User: The target is a FeoA domain protein from Bythopirellula: MPHVENIEPLITLGMLRSGQQATVHSLVGSTELVRHLSELGIHEGALLEMLRPGSTCILRINGTKLCVRGDELLRVMVTPLTTTRQAG
The starting design is a 94-residue minibinder: NKASRRTIKKTQRILVKLLMKAIDKHSGLFKLLAGGSAKQREALRNFFLANSRVVKRAAKRLVKKGKKVTYKRLKKAFKKREKKEVKKLKKAAQ

This is the structural model for those sequences.
């Protein structure tokens, strides 16, 4: 089967559904915003999971839960993963 | 395959630029929907999916015709779809 993931859709991080994982593709914003998000672990290549979407989002990154404002996540483009992790 | 990868990366770079310009142009609308109901957030998600698909299709068409993938050519396809999708977002915001 041809891989369509190579031209997978880009959505903003806040648009992930609850339980959905994604890889951060790019951050587009001020130097301060990019630094702020990067310090939280939200940087290019990072794997993250949306736990609760909304005006205040709860994310999981490297086993840590983070609260982030949903409007800040408009500047973060992600590629949703098609595979769900099986925890057993 | 390497030529396909370069085209994919260029297409994604252009798509990010186009999406960010759309977000900036309608920033109040996007912020409202991003923090809104599940239905409103789904409408916003569909905006991104629809525009990603249109730009992907336009890039594939250009390659098939032997034309270079450029910002100007992808912007043309994006703006047609963006206009339609923004109308849907405005309805979802009401």
């Amino acid at each position: 089967m041809p891989h369509v993931e190579n031209i997978e859709p880009l959505i903003t991080l806040g648009m992930l559904r609850s339980g959905q994982q994604a890889t951060v593709h790019s951050l587009v914003g001020s130097t301060e915003l990019v630094r702020h998000l990067s310090e939280l672990g939200i940087h290019e290549g990072a794997l993250l999971e949306m736990l609760r979407p909304g005006s205040t989002c709860i994310l999981r990154i490297n086993g840590t839960k983070l609260c982030v404002r949903g409007d800040e996540l408009l500047r973060v483009m992600v590629t949703p993963l098609t595979t769900t992790r099986q925890a057993g | 395959n390497k030529a396909s990868r370069r085209t994919i990366k260029k297409t994604q770079r252009i798509l990010v630029k186009l999406l960010m310009k759309a977000i900036d142009k309608h920033s109040g609308l996007f912020k409202l929907l991003a923090g809104g109901s599940a239905k409103q957030r789904e409408a916003l998600r569909n905006f991104f999916l629809a525009n990603s698909r249109v730009v992907k299709r336009a890039a594939k068409r250009l390659v098939k015709k032997g034309k270079k993938v450029t910002y100007k050519r992808l912007k043309k396809a994006f703006k047609k779809r963006e206009k339609k999708e923004v109308k849907k977002l405005k309805k979802a915001a009401q």
Where do they meet?

Advisor: Binder helices 1 and 3 lie along the target's N-terminal stretch, roughly Asn6 to Arg17. Helix 1 also reaches target Arg75 and Met77, and helix 2 meets target Asp71 and Leu74. All structures and binding outcomes here come from a scoring model, not from measurement.

User: How does a binder variant with p.Asp24Glu and p.Leu49Met fare?

Advisor: Asp24 in helix 1 forms a salt bridge with target Arg75, and Leu49 in helix 3 rests on target Pro9 and Ile11. Predicted binding is greatly reduced. Met49 keeps both contacts, but Glu24 loses the bridge, making the longer acid the likelier culprit.

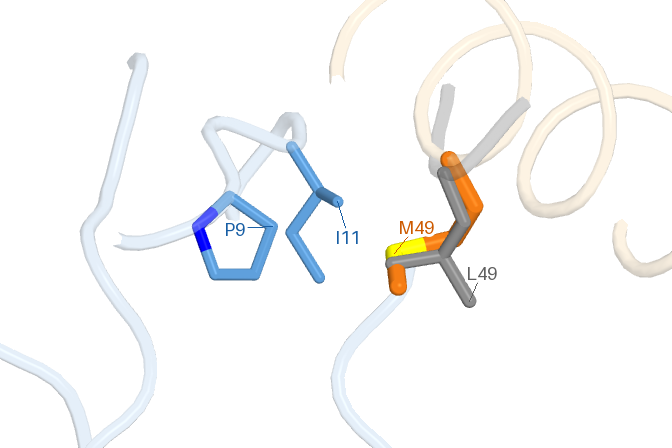
Mutation p.Leu49Met beside target Pro9 and Ile11, with the old side chain gray, the new orange and target residues blue. The close-ups each come from a single predicted structure, whose polar contacts are dashed; some don't hold up in repeat predictions, and the text doesn't count them.

User: What about p.Arg45Val with p.Phe48Asp?

Advisor: In helix 3, Arg45 hydrogen-bonds to target Gln20 and the Met15 backbone, while Phe48 covers target Ile11, Thr12 and Met15. Computed binding drops sharply. The model cannot place this variant reliably, so its contacts are unknown; a charge on that largely nonpolar patch may be costly.

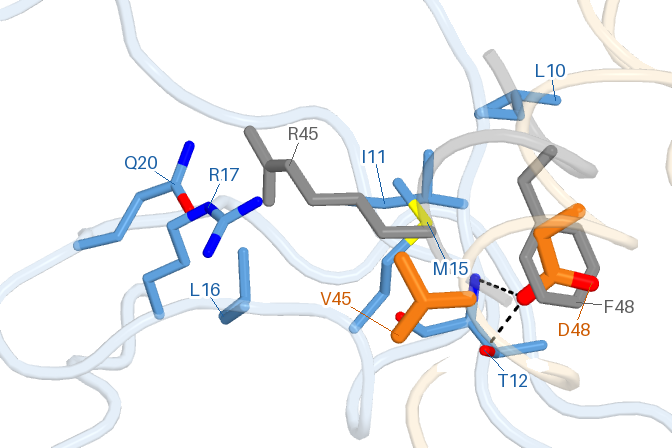
Mutations p.Arg45Val and p.Phe48Asp near target Ile11, Met15 and Gln20.

User: And p.Gln12Lys with p.Asn51Met?

Advisor: Gln12 in helix 1 touches target Leu10; Asn51 in helix 3 has no stable partner. Predicted binding is improved, and this variant becomes the incumbent, the design to beat. Lys12 adds target Ile7, His25 and a salt bridge to Glu8, while Met51 makes no lasting contact. Neither mutation is isolated, so the credit is uncertain.

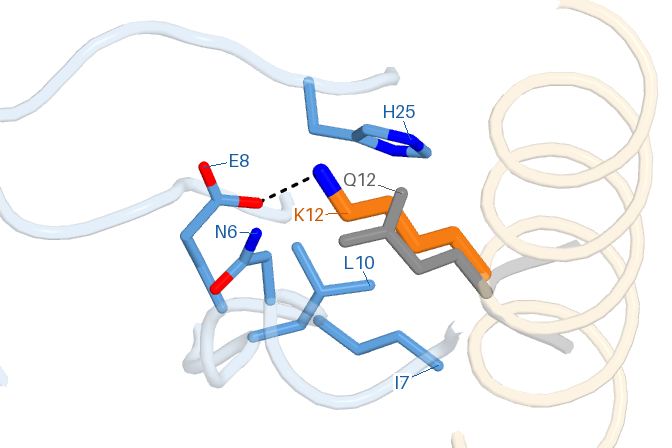
Mutation p.Gln12Lys with target Ile7, Glu8, Leu10 and His25.

User: What does p.Asp24Trp do?

Advisor: It replaces the acid paired with target Arg75. The variant is predicted to bind far worse than the incumbent. Trp24 finds no partner, and the lost charge pairing probably explains the fall.

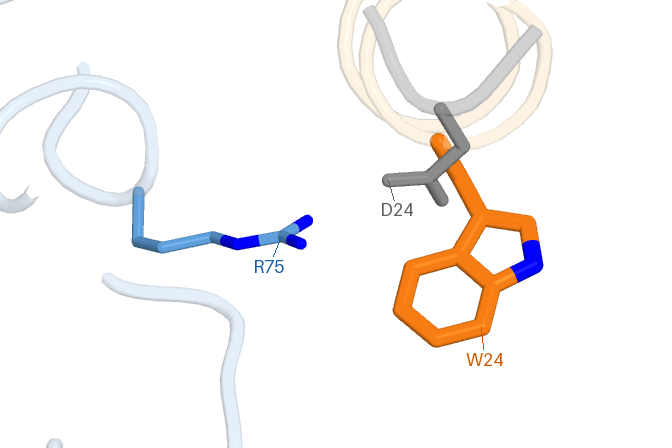
Mutation p.Asp24Trp with target Arg75.

User: How about p.Leu44Tyr?

Advisor: Leu44 in helix 3 leans on target Met15. Computed binding goes down steeply. Tyr44 keeps Met15 and reaches target Leu74, but binder Ala34 loses that same leucine, suggesting that the ring crowds helix 2.

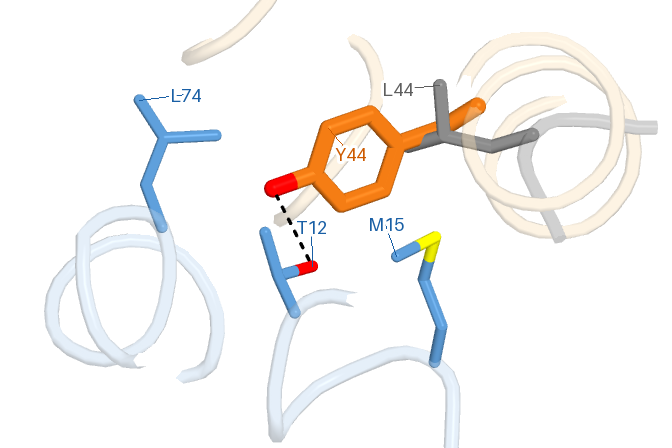
Mutation p.Leu44Tyr with target Met15 and Leu74.

User: And p.Met20Ser with p.Arg41Ile?

Advisor: Met20 in helix 1 spans target Val28, Arg75 and Met77; Arg41 in helix 3 touches target Gly54. This variant is inferior by the score. Ser20 retains only Val28, and Ile41 moves to target Met15. Thinner packing around the small serine may contribute.

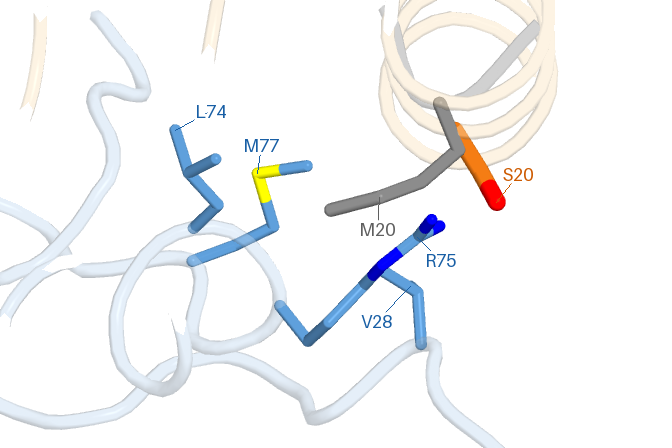
Mutation p.Met20Ser with target Val28, Arg75 and Met77.

User: What about p.Arg41Ile alone?

Advisor: Only the arginine beside target Gly54 changes. Predicted binding is reduced, so the previous loss need not come from Ser20. Ile41 keeps Gly54 and adds target Met15, so the contacts do not explain the decline.

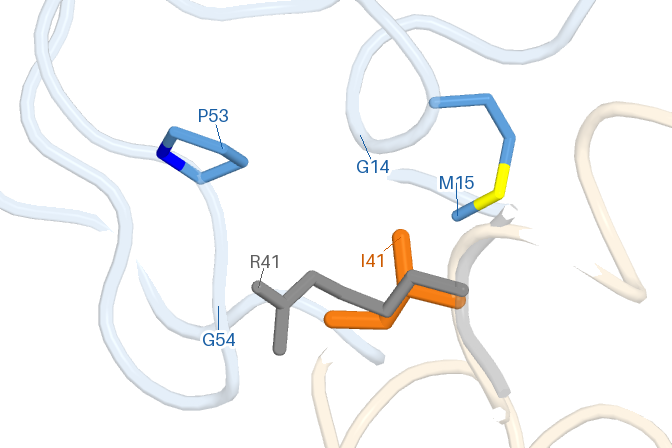
Mutation p.Arg41Ile with target Met15 and Gly54.

User: What comes of p.Asn1Leu with p.Arg45Tyr?

Advisor: Asn1, at the binder's tip, has no steady partner. Arg45 makes its two hydrogen bonds despite lying near the like-charged target Arg17. The variant is expected to be a much weaker binder. Leu1 stays free, while Tyr45 touches target Ile11, Met15 and Arg17 but makes neither bond, which likely outweighs any relief from repulsion.

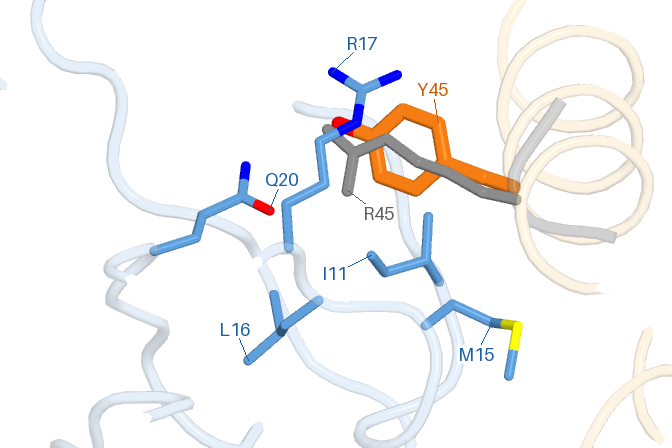
Mutation p.Arg45Tyr with target Ile11, Met15, Arg17 and Gln20.

User: And p.Arg45Trp by itself?

Advisor: This swaps out the same partner of target Met15 and Gln20. Computed binding falls a long way. Trp45 lies against target Ile11, Gln20 and Pro80 without hydrogen bonding. Aromatic packing apparently cannot replace arginine's polar contacts.

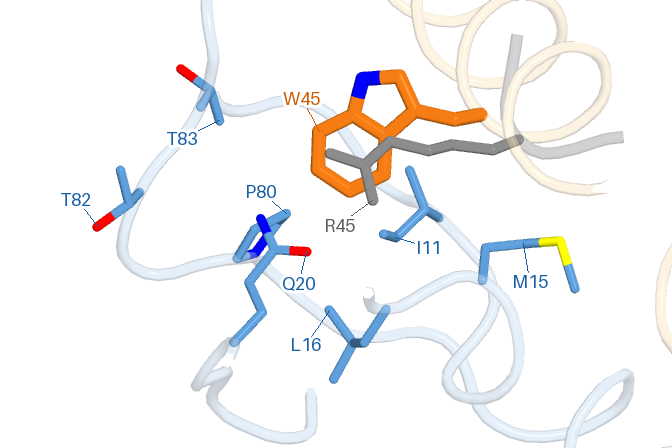
Mutation p.Arg45Trp with target Ile11, Gln20 and Pro80.

User: How do p.Lys12Arg and p.Phe30Tyr fare together?

Advisor: Lys12 pairs with target Glu8, and Phe30 in helix 2 grazes target Leu74. The variant is predicted to bind worse. Arg12 trades the salt bridge for hydrogen bonds to target Thr79 and the Glu8 backbone, and Tyr30 settles against Leu74. These contacts give no clear cause.

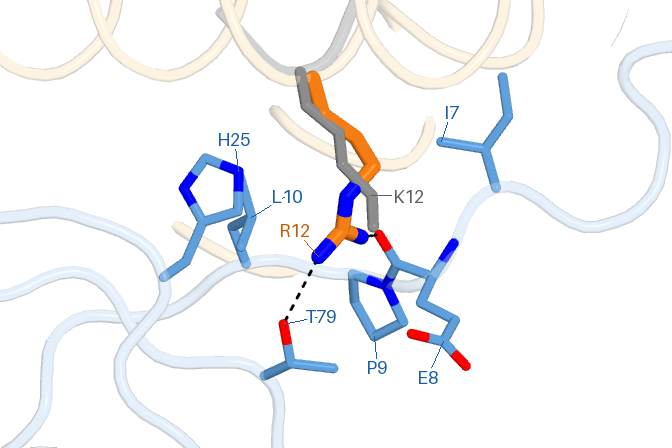
Mutation p.Lys12Arg with target Glu8, His25 and Thr79.

User: What about p.Leu19Trp?

Advisor: Leu19 in helix 1 only brushes target Leu10 and Met77. Predicted binding is heavily reduced. Trp19 presses on both, but binder Leu15 loses target Leu10, Lys12 loses target His25, and Arg45 loses its bond to target Gln20. The bulky ring seems to displace its neighbors.

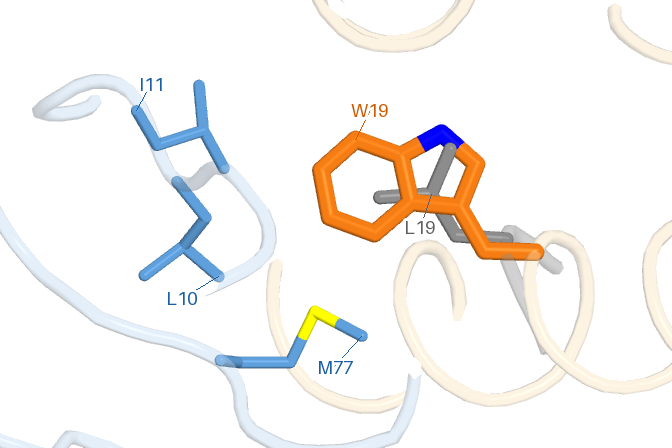
Mutation p.Leu19Trp with target Leu10 and Met77.

User: And p.Leu15Phe with p.Asp24Tyr?

Advisor: Leu15 in helix 1 sits on target Leu10, and Asp24 holds target Arg75. By the score, this variant is far inferior. Phe15 keeps Leu10, whereas Tyr24 has no partner. The missing salt bridge is again the likely cause, though Phe15 may share the blame.

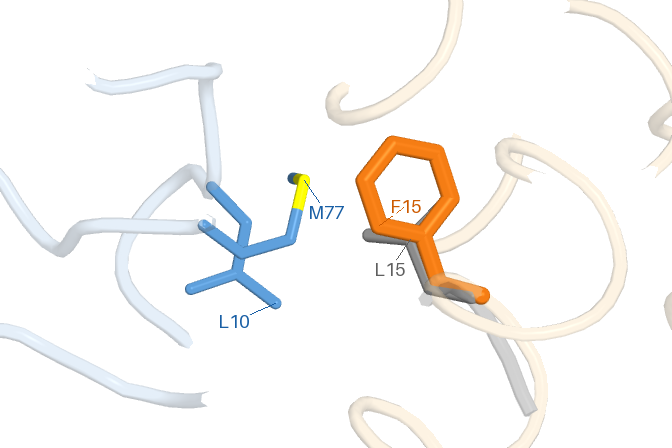
Mutation p.Leu15Phe with target Leu10 and Met77.

User: What does p.Thr7Ile do?

Advisor: Thr7, early in helix 1, touches target Val4. Computed binding goes up, making this the incumbent. Binder Ile7 contacts target Pro2 as well as Val4, and a fully nonpolar side chain plausibly suits those two better.

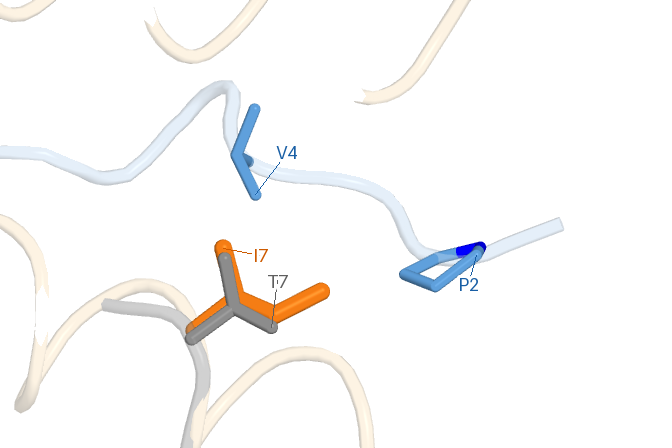
Mutation p.Thr7Ile with target Pro2 and Val4.

User: How about p.Lys12Gln with p.Leu19Asn?

Advisor: Lys12 now meets target Glu8 and His25, and Leu19 skims target Leu10 and Met77. This variant is expected to be a stronger binder and takes over as incumbent. The restored Gln12 hydrogen-bonds to the Glu8 backbone and touches Leu10 and His25, while Asn19 rests on Met77. Either mutation could be responsible, but the salt bridge at position 12 appears dispensable.

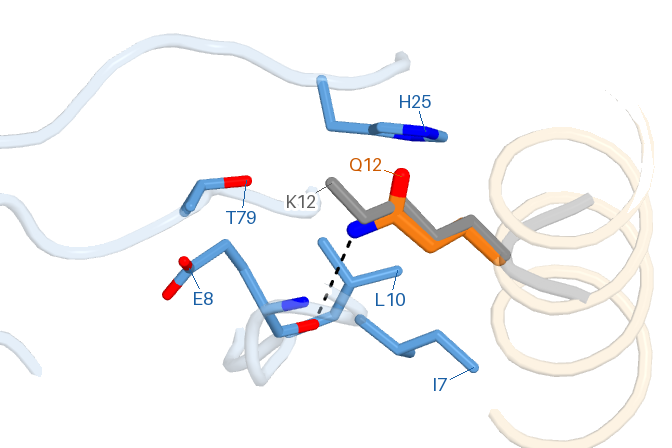
Mutation p.Lys12Gln with target Glu8, Leu10 and His25.

User: And p.Ile8Phe with p.Leu44Ile?

Advisor: Ile8 in helix 1 nestles among target Val4, Asn6 and Ile7, and Leu44 meets target Met15. Predicted binding is sharply reduced. Ile44 keeps Met15, but Phe8 retains only target Ile7, and nearby binder residues lose target His3 and Val4. The ring may dislodge the target's N-terminus, though its effect is not isolated.

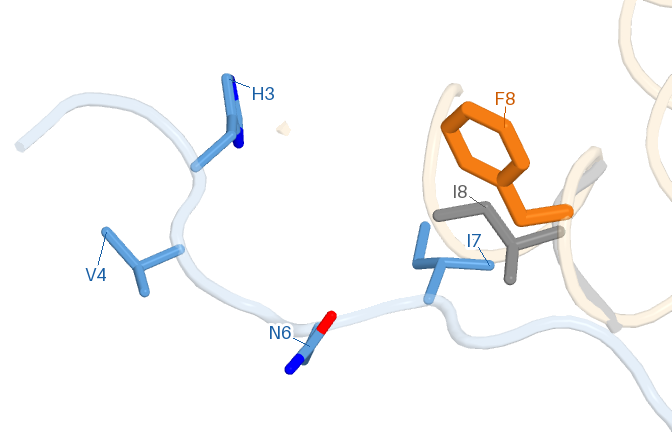
Mutation p.Ile8Phe with target His3, Val4, Asn6 and Ile7.

User: What about p.Ile23Val?

Advisor: Ile23 in helix 1 lightly touches target Thr12, Leu74 and Arg75. Predicted binding is essentially unchanged, so the incumbent stays. Val23 sits against Leu74, suggesting that the extra carbon contributes little.

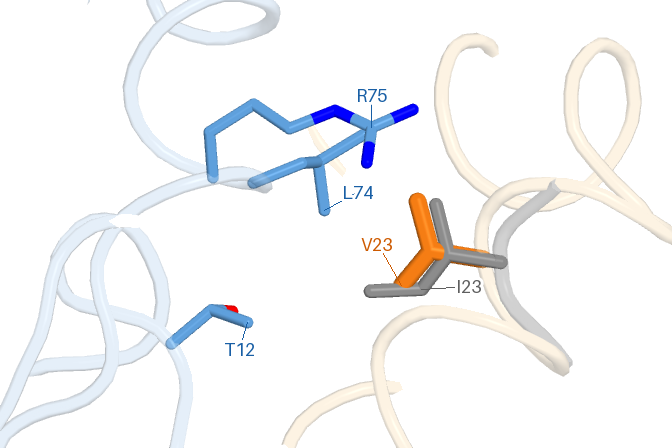
Mutation p.Ile23Val with target Thr12, Leu74 and Arg75.

User: And p.Gly35Thr?

Advisor: Gly35 in helix 2 just reaches target Ser55. Computed binding holds about level, and the mutation is not kept. Thr35 meets target Ser55, Gly70 and Asp71, so there seems to be room here but little to gain.

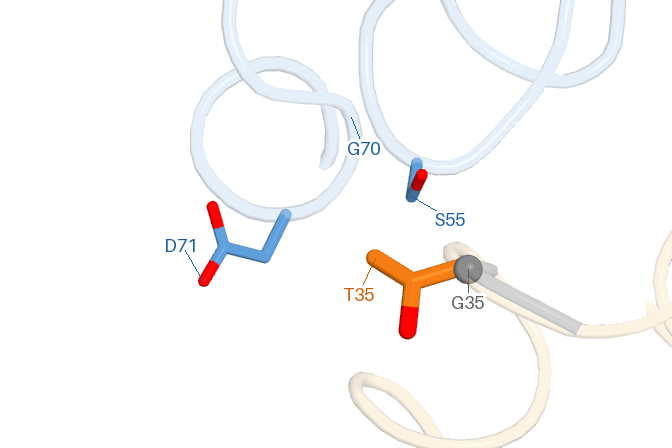
Mutation p.Gly35Thr with target Ser55, Gly70 and Asp71.

User: What happens with p.Met20Asp and p.Phe48Gln?

Advisor: Met20 lies across target Val28, Arg75 and Met77, and Phe48 across target Ile11, Thr12 and Met15. The variant is predicted to bind much worse. Asp20 gains a salt bridge to Arg75 and Gln48 hydrogen-bonds to Thr12, but they lose Met77 and Met15 respectively. The polar bonds probably cannot repay the lost hydrophobic packing.

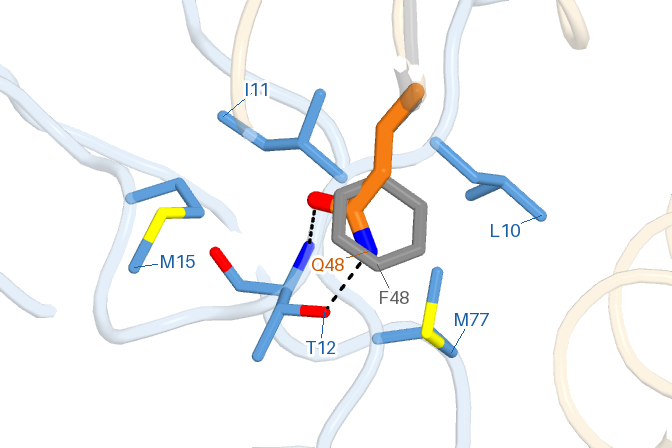
Mutation p.Phe48Gln with target Ile11, Thr12 and Met15.

User: Which design is best overall?

Advisor: The incumbent carrying p.Thr7Ile, p.Leu19Asn and p.Asn51Met, with position 12 back to glutamine. It is predicted to bind far better than the start, and its interface is confidently modelled.

Its sequence is: NKASRRIIKKTQRILVKLNMKAIDKHSGLFKLLAGGSAKQREALRNFFLAMSRVVKRAAKRLVKKGKKVTYKRLKKAFKKREKKEVKKLKKAAQ

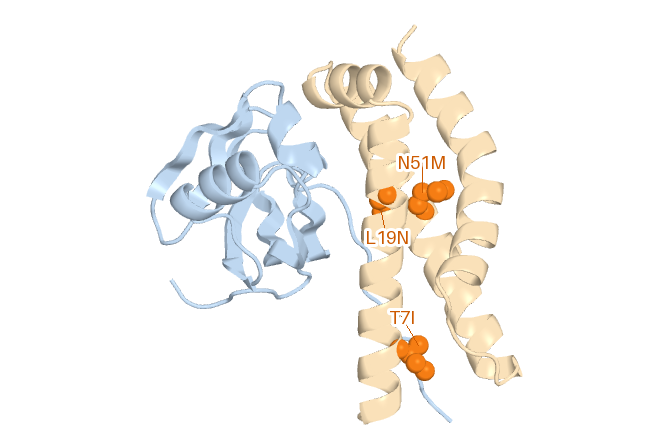
The final complex, with the target pale blue, the binder pale orange and side chains that differ from the start as orange spheres.

User: What does this target want from a binder?

Advisor: The predictions favor two polar anchors: a short acid at binder position 24 for target Arg75, and arginine at 45 for target Gln20 and the Met15 backbone. Around them they favor nonpolar packing, with isoleucines at 7 and 8 on the target's N-terminus, Leu44 and Phe48 on target Met15, and Met20 across target Val28 and Met77. The evidence for 8, 20 and 48 comes only from paired mutations.

Binder Arg41 is preferred to isoleucine, and Gln12 with Asn19 makes a favorable polar pair near target Glu8 and Met77. Positions 23 and 35 tolerate small changes. The predictions argue against large rings at 19, 24, 44 and 45, probably at 8 too, and against making 20 and 48 polar, even when that adds contacts.